# Nanobody variants against the regulatory protein ArsR

An arginine on a helix of ArsR marks this binding site, pairing with an aspartate in the nanobody's CDR3. Beside it runs a short nonpolar stretch that meets CDR2. All structures and binding effects described here are computed rather than measured.

Target sequence: MEQVNAILALAALAQSTRLETFRLLVRHEPDGLPAGDIARALAVPHNTMSTHLNILARAGLVSSERRSRLIVYRADVSRLRDLTLFLVQDCCGGNADLCAPLVEALNPCRSSEKVAP

Starting nanobody: QVQLVETGGGLVQPGGSLRLSCTASGFTFRNHLMNWVRQAPGKGLEWLSSISVFGGRTLYADSVKGRFTISRDNAKNTLYLQMNSLQPDDTAVYFCAKDALGSDYGAMDYWGQGTQVTVSS

In silico complex, binder last:
Amino acid sequence: MEQVNAILALAALAQSTRLETFRLLVRHEPDGLPAGDIARALAVPHNTMSTHLNILARAGLVSSERRSRLIVYRADVSRLRDLTLFLVQDCCGGNADLCAPLVEALNPCRSSEKVAP
Amino acid sequence: QVQLVETGGGLVQPGGSLRLSCTASGFTFRNHLMNWVRQAPGKGLEWLSSISVFGGRTLYADSVKGRFTISRDNAKNTLYLQMNSLQPDDTAVYFCAKDALGSDYGAMDYWGQGTQVTVSS
């Protein structure tokens, strides 16, 4: 990931509604959510939500797909992975002891990160 | 099965305060916008407040704005309503209600049995 793209992604997440939108869409993988459901879940007006979704999409953090009569949004988890790797690559560049605890904490997160239904 | 259990109601004098709780089970609480509604004797349902899934946004009916505060604890699957400056016309059964996701936006699809709040001198 190039630095300009990392800055774009960080800037897109540096707002409360957009951060919550991304987190909500991660919770709803792989199905995603329509914009109306996102707006309602976050108690945000629909036109404001559309603006935030456009900013996130331009940063490559969300994607959209038409499903029947709805446009459904999904988090782009691979962009999150690329950003995370960009942020830690220099910390881990030759000092495995410094970054090993961080890498181990991320690796087993599938069982401890969320409360499943 | 979805269950919502309201507690914390009771008798209070005018100007007094109460804190209602609603404990949720049978669904993923943190994924749903939550509501408080009430029904006064002989009247219809009145929406009071809503809170977003992360708790970052709250909405209030004009009748309770500034007096009531909605909050949630997603780790405990619990919704709260802090009610201050209670007056006799706040006397009602109070319900918490789960918002539906999907094509029926704005529908409250489940609510609890309610808890009675009575404000009298």

Numbering is sequential along each chain, with no antibody scheme. ArsR residues are marked "target", and all others belong to the nanobody. Each candidate is built on and compared with the working design, the best one so far.

## S to Y at position 52

S52 in CDR2 rests against target L42. Swapping in tyrosine is predicted to be highly unfavorable for binding. No reliable pose emerges, probably because the ring needs much more room than serine.

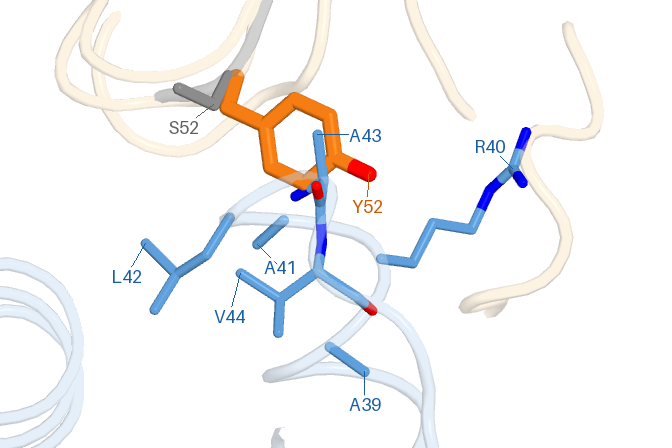
S to Y at position 52, laid onto the earlier pose, with the old side chain gray, the new one orange and target A39 to V44 blue. Only one of the repeated predictions is pictured each time, with dashes for its possible hydrogen bonds; the discussion ignores those that don't recur across predictions.

## G to T at position 56, Y to E at position 105

G56 only grazes target E20, and Y105 in CDR3 has no steady contact. Binding-wise, this candidate is predicted to be greatly improved, and it becomes the working design.

T56 lies against target E20 and hydrogen bonds to it, E105 brushes target R40, and N31 settles against target H28. A hydroxyl suits a carboxylate and an acid suits an arginine, so either swap or both may contribute.

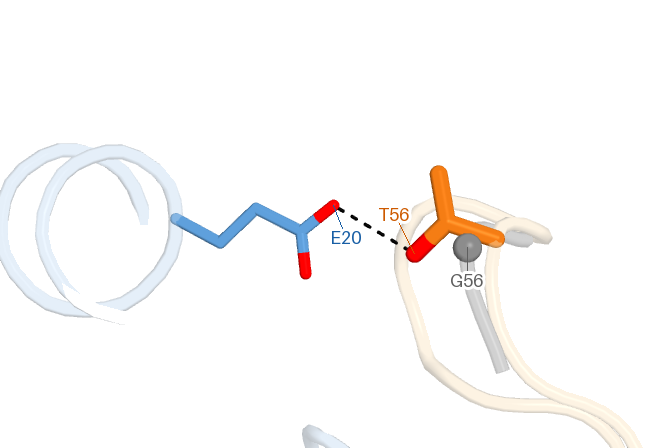
G to T at position 56, with target E20.

## S to I at position 52, V to E at position 53

S52 touches target L42, while V53 lies against target A41, their backbones hydrogen bonded. As a variant of the working design, this pair gives a far weaker predicted binder. Its placement is uncertain. Crowding at 52 and a charge against a nonpolar surface at 53 are both plausible causes.

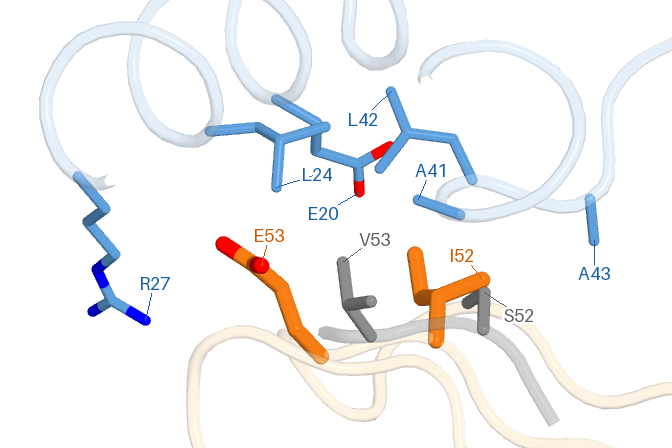
S to I at position 52 and V to E at position 53, with target A41, L42 and A43.

## N to E at position 31, F to L at position 54

N31 in CDR1 contacts target H28, and F54 nestles among target E20, R23, L24, R27 and L42. Swapped into the working design, these changes severely impair modelled binding. No convincing complex forms. Leucine may underfill the space the ring occupies, though E31 could share the blame.

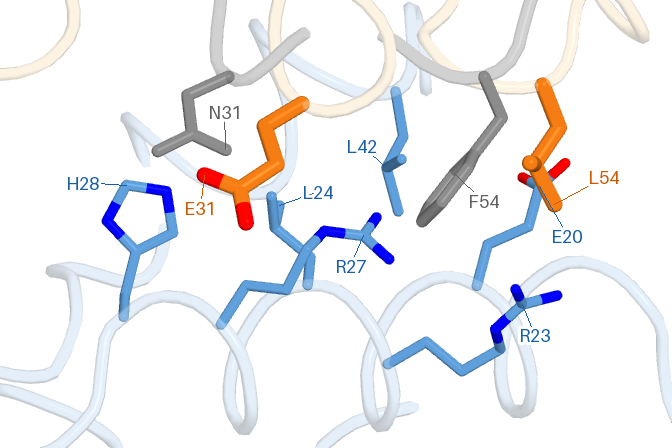
N to E at position 31 and F to L at position 54, with target L24, R27, H28 and L42.

## S to T at position 52

This swap adds a methyl group to the serine beside target L42. It is computed to be unfavorable for binding.

T52 touches target L42 and A43. R57 gains a hydrogen bond to the backbone of target A43 but loses its links to target T17, E20 and V44. Even a little extra bulk seems to push this neighbor away from better partners.

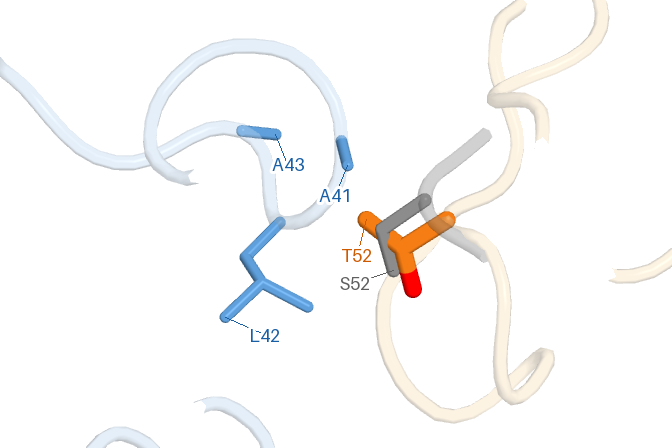
S to T at position 52, with target A41, L42 and A43.

## R to I at position 57

R57 hydrogen bonds to target T17, forms a salt bridge with target E20 and lies along target A43 and V44. Predicted binding of the isoleucine candidate is severely impaired. It has no dependable pose, probably because a short nonpolar side chain supplies neither arginine's reach nor its charge.

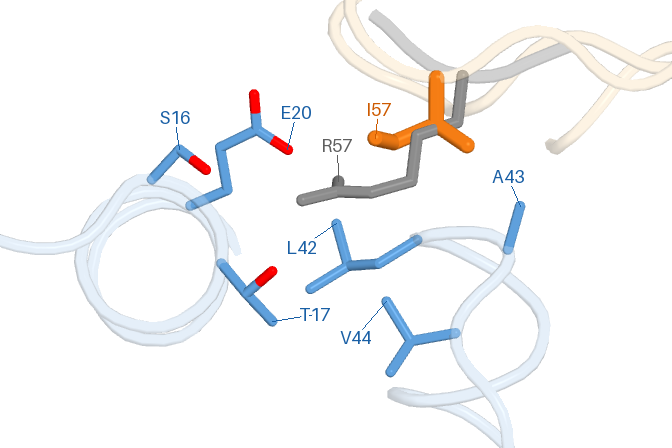
R to I at position 57, with target T17, E20, A43 and V44.

## N to S at position 31, F to D at position 54

N31 meets target H28, and F54 fills the pocket around target L24 and L42. With serine and aspartate there, the nanobody is expected to be a far weaker binder. It cannot be placed reliably. Aspartate would remove the ring and bring a like charge near target E20, but its effect is not separated from that of S31.

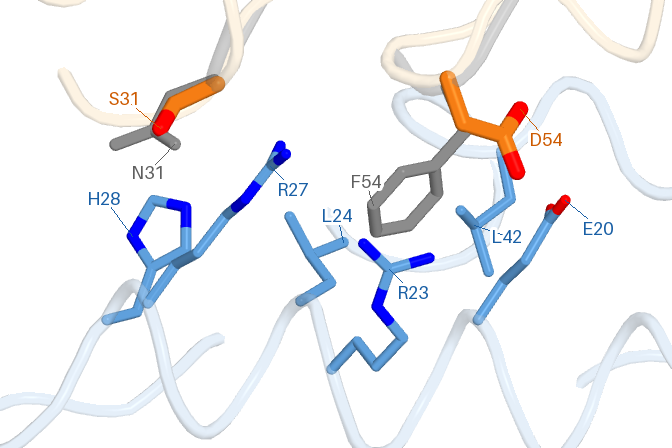
N to S at position 31 and F to D at position 54, laid onto the earlier pose, with target E20, L24, H28 and L42.

## L to M at position 33, E to Q at position 105

L33 in CDR1 lightly touches target R40, A41 and A43, and E105 brushes target R40. Made together, these swaps impair predicted binding. M33 still grazes target R40 and A43, and Q105 stays by target R40. The contacts explain little, although losing a negative charge near the arginine may matter.

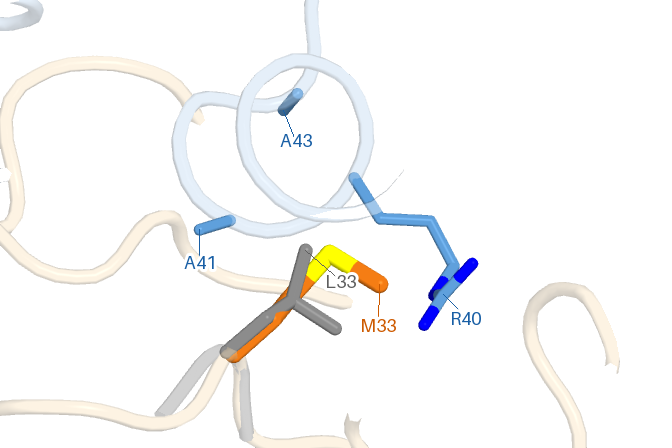
L to M at position 33, with target R40, A41 and A43.

## T to A at position 58, A to S at position 100

T58 has no steady contact, while the backbone of A100 in CDR3 hydrogen bonds to target R40. The pair is predicted to be favorable for binding and is carried forward.

A58 stays clear of the target, and S100 keeps the backbone bond. Elsewhere, L33 now rests on target R40, L59 meets target A43, and D104 hydrogen bonds to the backbone of target G36. The loops may settle more closely, though neither swap can be credited alone.

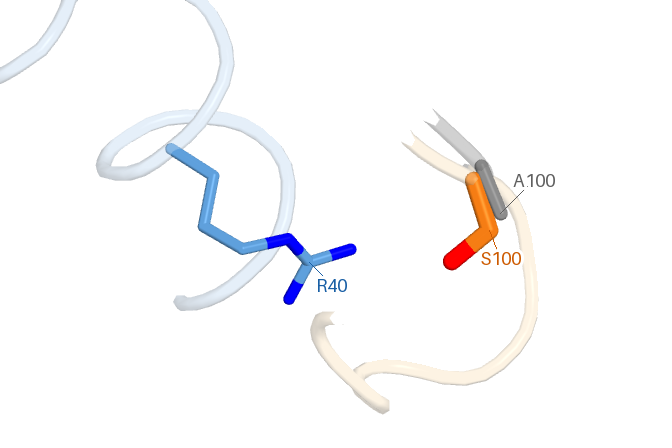
A to S at position 100, with target R40.

## R to E at position 30, F to Y at position 54

R30 lies against target R27 despite their like charges, bonding to it through its own backbone. F54 occupies the adjacent pocket. Binding-wise, the candidate is modelled as impaired.

E30 keeps those contacts without the repulsion, N31 gains a hydrogen bond to target R27, and Y54 bonds to the backbone of target L24. However, D104 loses its bonds to target G36 and R40. Accommodating the hydroxyl may shift the nanobody at CDR3's expense, but E30 could also be responsible.

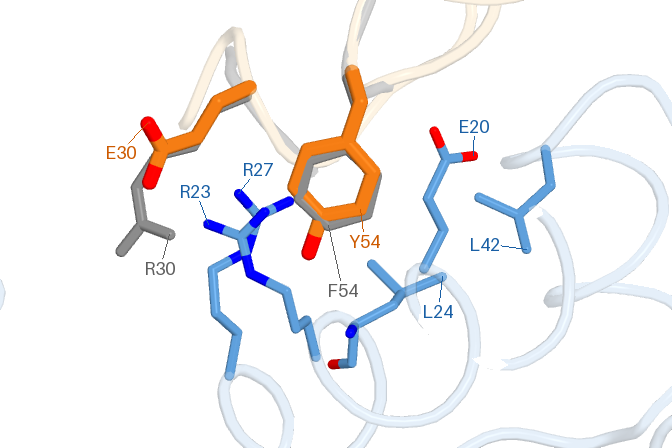
R to E at position 30 and F to Y at position 54, with target L24, R27 and L42.

## F to H at position 54, D to N at position 104

F54 sits by target L24 and L42. D104 hydrogen bonds to target G36 and R40, touches target L70 and lies near the like charge of target D37. This candidate is a far weaker predicted binder than the working design. No trustworthy pose results. Histidine may be too polar for the pocket, and any relief from neutralizing D104 fails to rescue the pair.

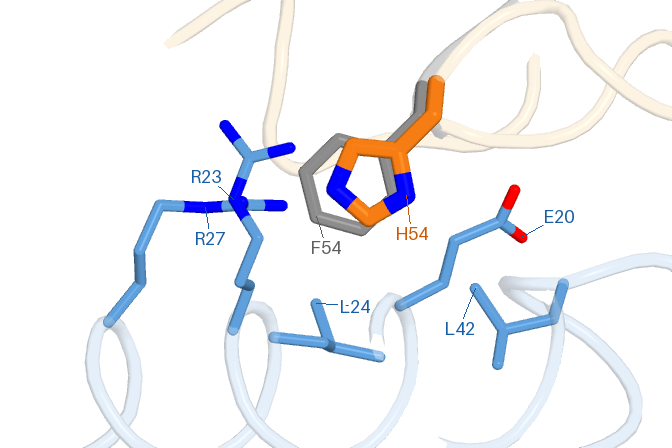
F to H at position 54, with target E20, R23, L24, R27 and L42.

## V to M at position 53, G to E at position 106

V53 holds target A41 through packing and a backbone bond, and G106 skims target R40. Introduced into the working design, the swaps sharply reduce computed binding. The pose is unresolved. Methionine may be too long, or CDR3 may need glycine's flexibility.

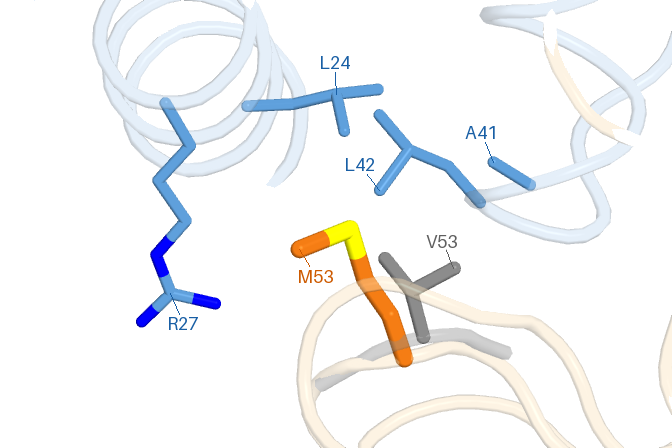
V to M at position 53, with target L24, R27, A41 and L42.

## S to T at position 100, S to D at position 103

The S100 backbone bonds to target R40, and S103 grazes target D37. These swaps are expected to be unfavorable for binding.

T100 loses that bond, L33 slips off target R40, and D104 gives up its bonds to target G36 and R40. D103 remains beside target D37. Either branching at 100 or repulsion between the acids could unsettle the loop.

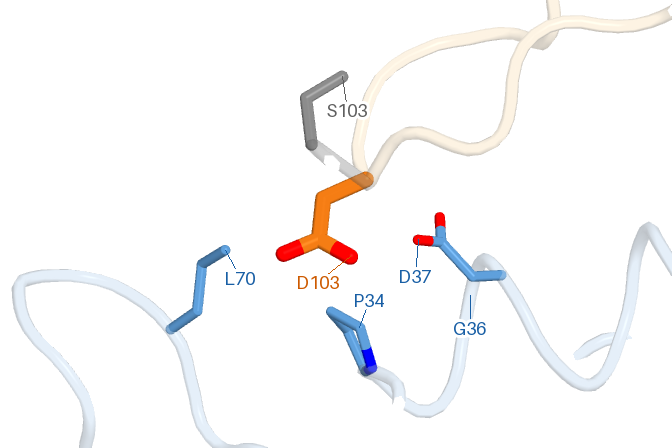
S to D at position 103, with the old binder laid onto the new pose and target P34, G36, D37 and L70.

## L to Q at position 33

L33 rests on target R40 and A43. In terms of predicted binding, the glutamine candidate is impaired. Q33 keeps target R40 but loses target A43, suggesting that a polar amide suits the alanine's methyl group less well than leucine does.

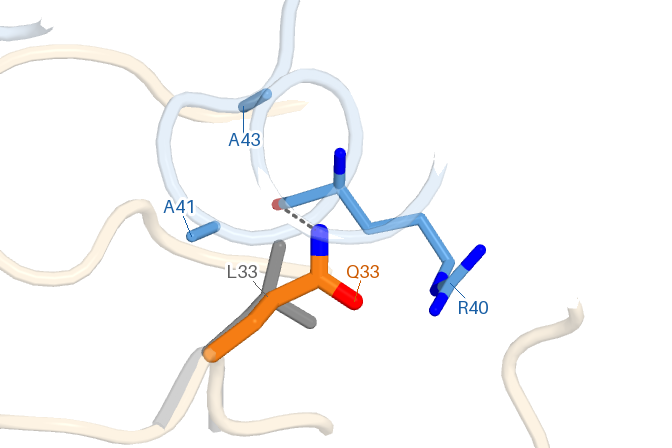
L to Q at position 33, with target R40, A41 and A43.

## N to Y at position 31

N31 sits against target H28. With tyrosine here, the design is modelled as a weaker binder. Y31 lies on target R27 instead, L33 loses its packing with target R40, and D104 loses its bonds to target G36 and R40. The large ring may tilt the nanobody away from these partners.

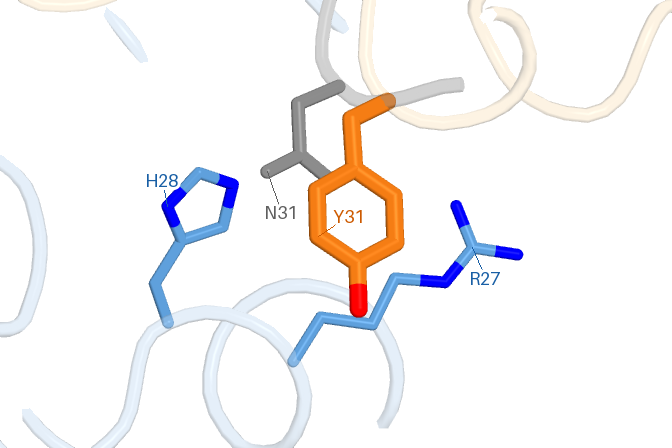
N to Y at position 31, with target R27 and H28.

## F to Y at position 54, S to G at position 100

F54 fills the pocket at target L24, and the S100 backbone bonds to target R40. Swapped into the working design, the pair greatly impairs predicted binding.

Y54 again bonds to the backbone of target L24, G100 only brushes target R40, and D104 loses its bonds to target G36 and R40. Both Y54 candidates share the D104 losses, which hints at a cost from the hydroxyl. Glycine may add to it by loosening CDR3.

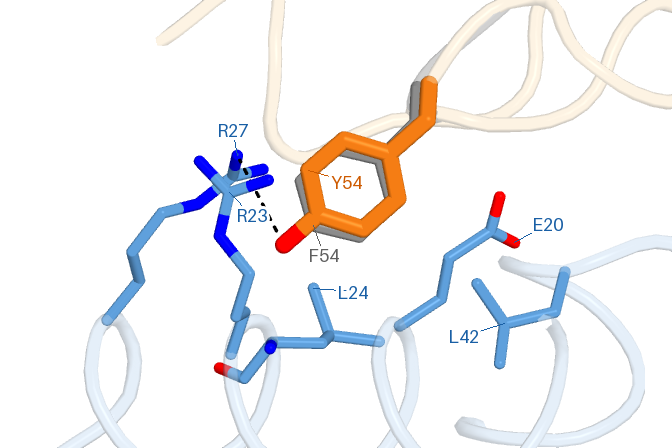
F to Y at position 54, with target E20, R23, L24, R27 and L42.

## A to G at position 107

A107 in CDR3 makes no steady contact with the target. Glycine here is computed to be favorable for binding and joins the working design. G107 has no steady contact either, so direct interactions do not explain the gain. It may let the loop bend more comfortably.

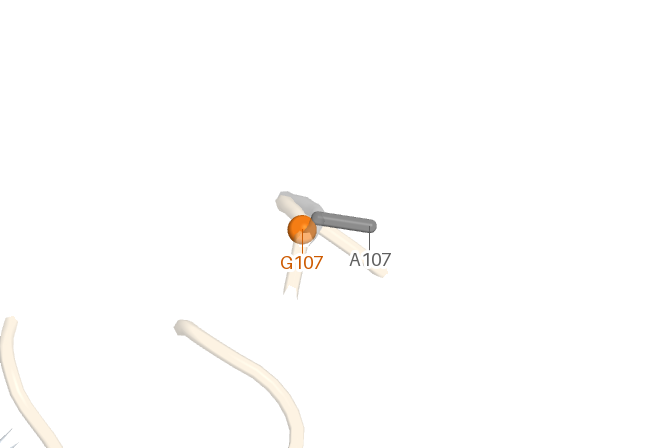
A to G at position 107, with no target residue close enough to draw.

## S to G at position 52, D to K at position 104

S52 touches target L42. D104 lies against target P34 and L70 and hydrogen bonds with target G36, D37 and R40. Relative to the working design, this candidate is a weaker predicted binder.

G52 only skims target A41 to A43, and K104 trades the aspartate's contacts for a like charge near target R69. Target R40 gains packing from D99 but loses it from L33. The lost hydrogen bonds are a likely cause, though removing the serine may also cost something.

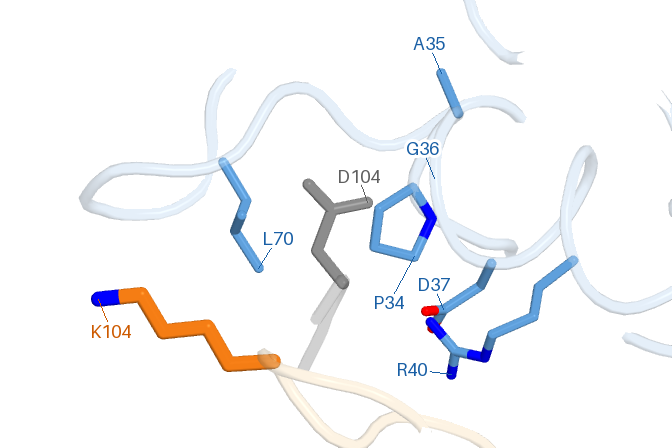
D to K at position 104, with target P34, G36, D37, R40 and L70.

## The resulting design

The best design carries G to T at position 56, T to A at position 58, A to S at position 100, Y to E at position 105 and A to G at position 107. It has a confidently modelled interface and is predicted to bind far better than the start.

Final sequence: QVQLVETGGGLVQPGGSLRLSCTASGFTFRNHLMNWVRQAPGKGLEWLSSISVFGTRALYADSVKGRFTISRDNAKNTLYLQMNSLQPDDTAVYFCAKDSLGSDEGGMDYWGQGTQVTVSS

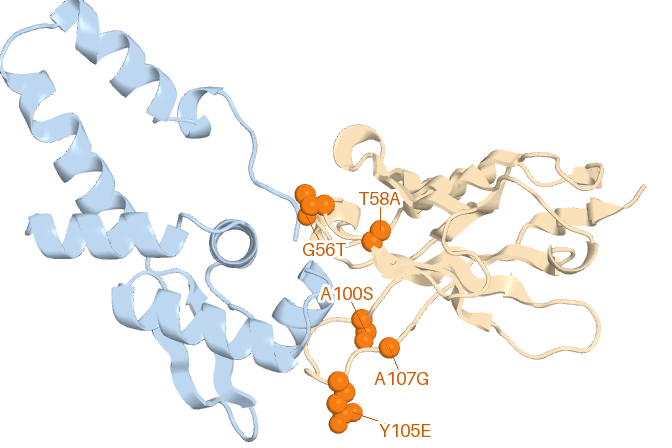
The whole final complex, with the target pale blue, the nanobody pale orange and side chains that differ from the start as orange spheres.

## What ArsR wants from a binder

In CDR2, the predictions favor a small serine at 52 against target L42, a compact valine at 53 on target A41, and phenylalanine at 54 in the pocket by target L24. The evidence for 53 and 54 comes only from paired swaps. Target E20 is well served by arginine at 57, supported by a threonine hydroxyl at 56.

Around target R40, they favor an acidic CDR3 whose backbone can hydrogen bond to the target. D99 supplies the salt bridge, S100 and G102 bond through their backbones, and D104 reaches the backbone of target G36 and D37. Glycine at 107 helps without a steady contact. In CDR1, nonpolar L33 and modestly sized N31 are preferred.

The predictions argue against bulk at 31 or 52, a polar side chain at 33 and loss of the arginine at 57. More tentatively, they disfavor smaller or more polar residues at 54 and a positive charge at 104. Above all, they discourage gaining a local contact at the expense of the bonds made by R57 or D104.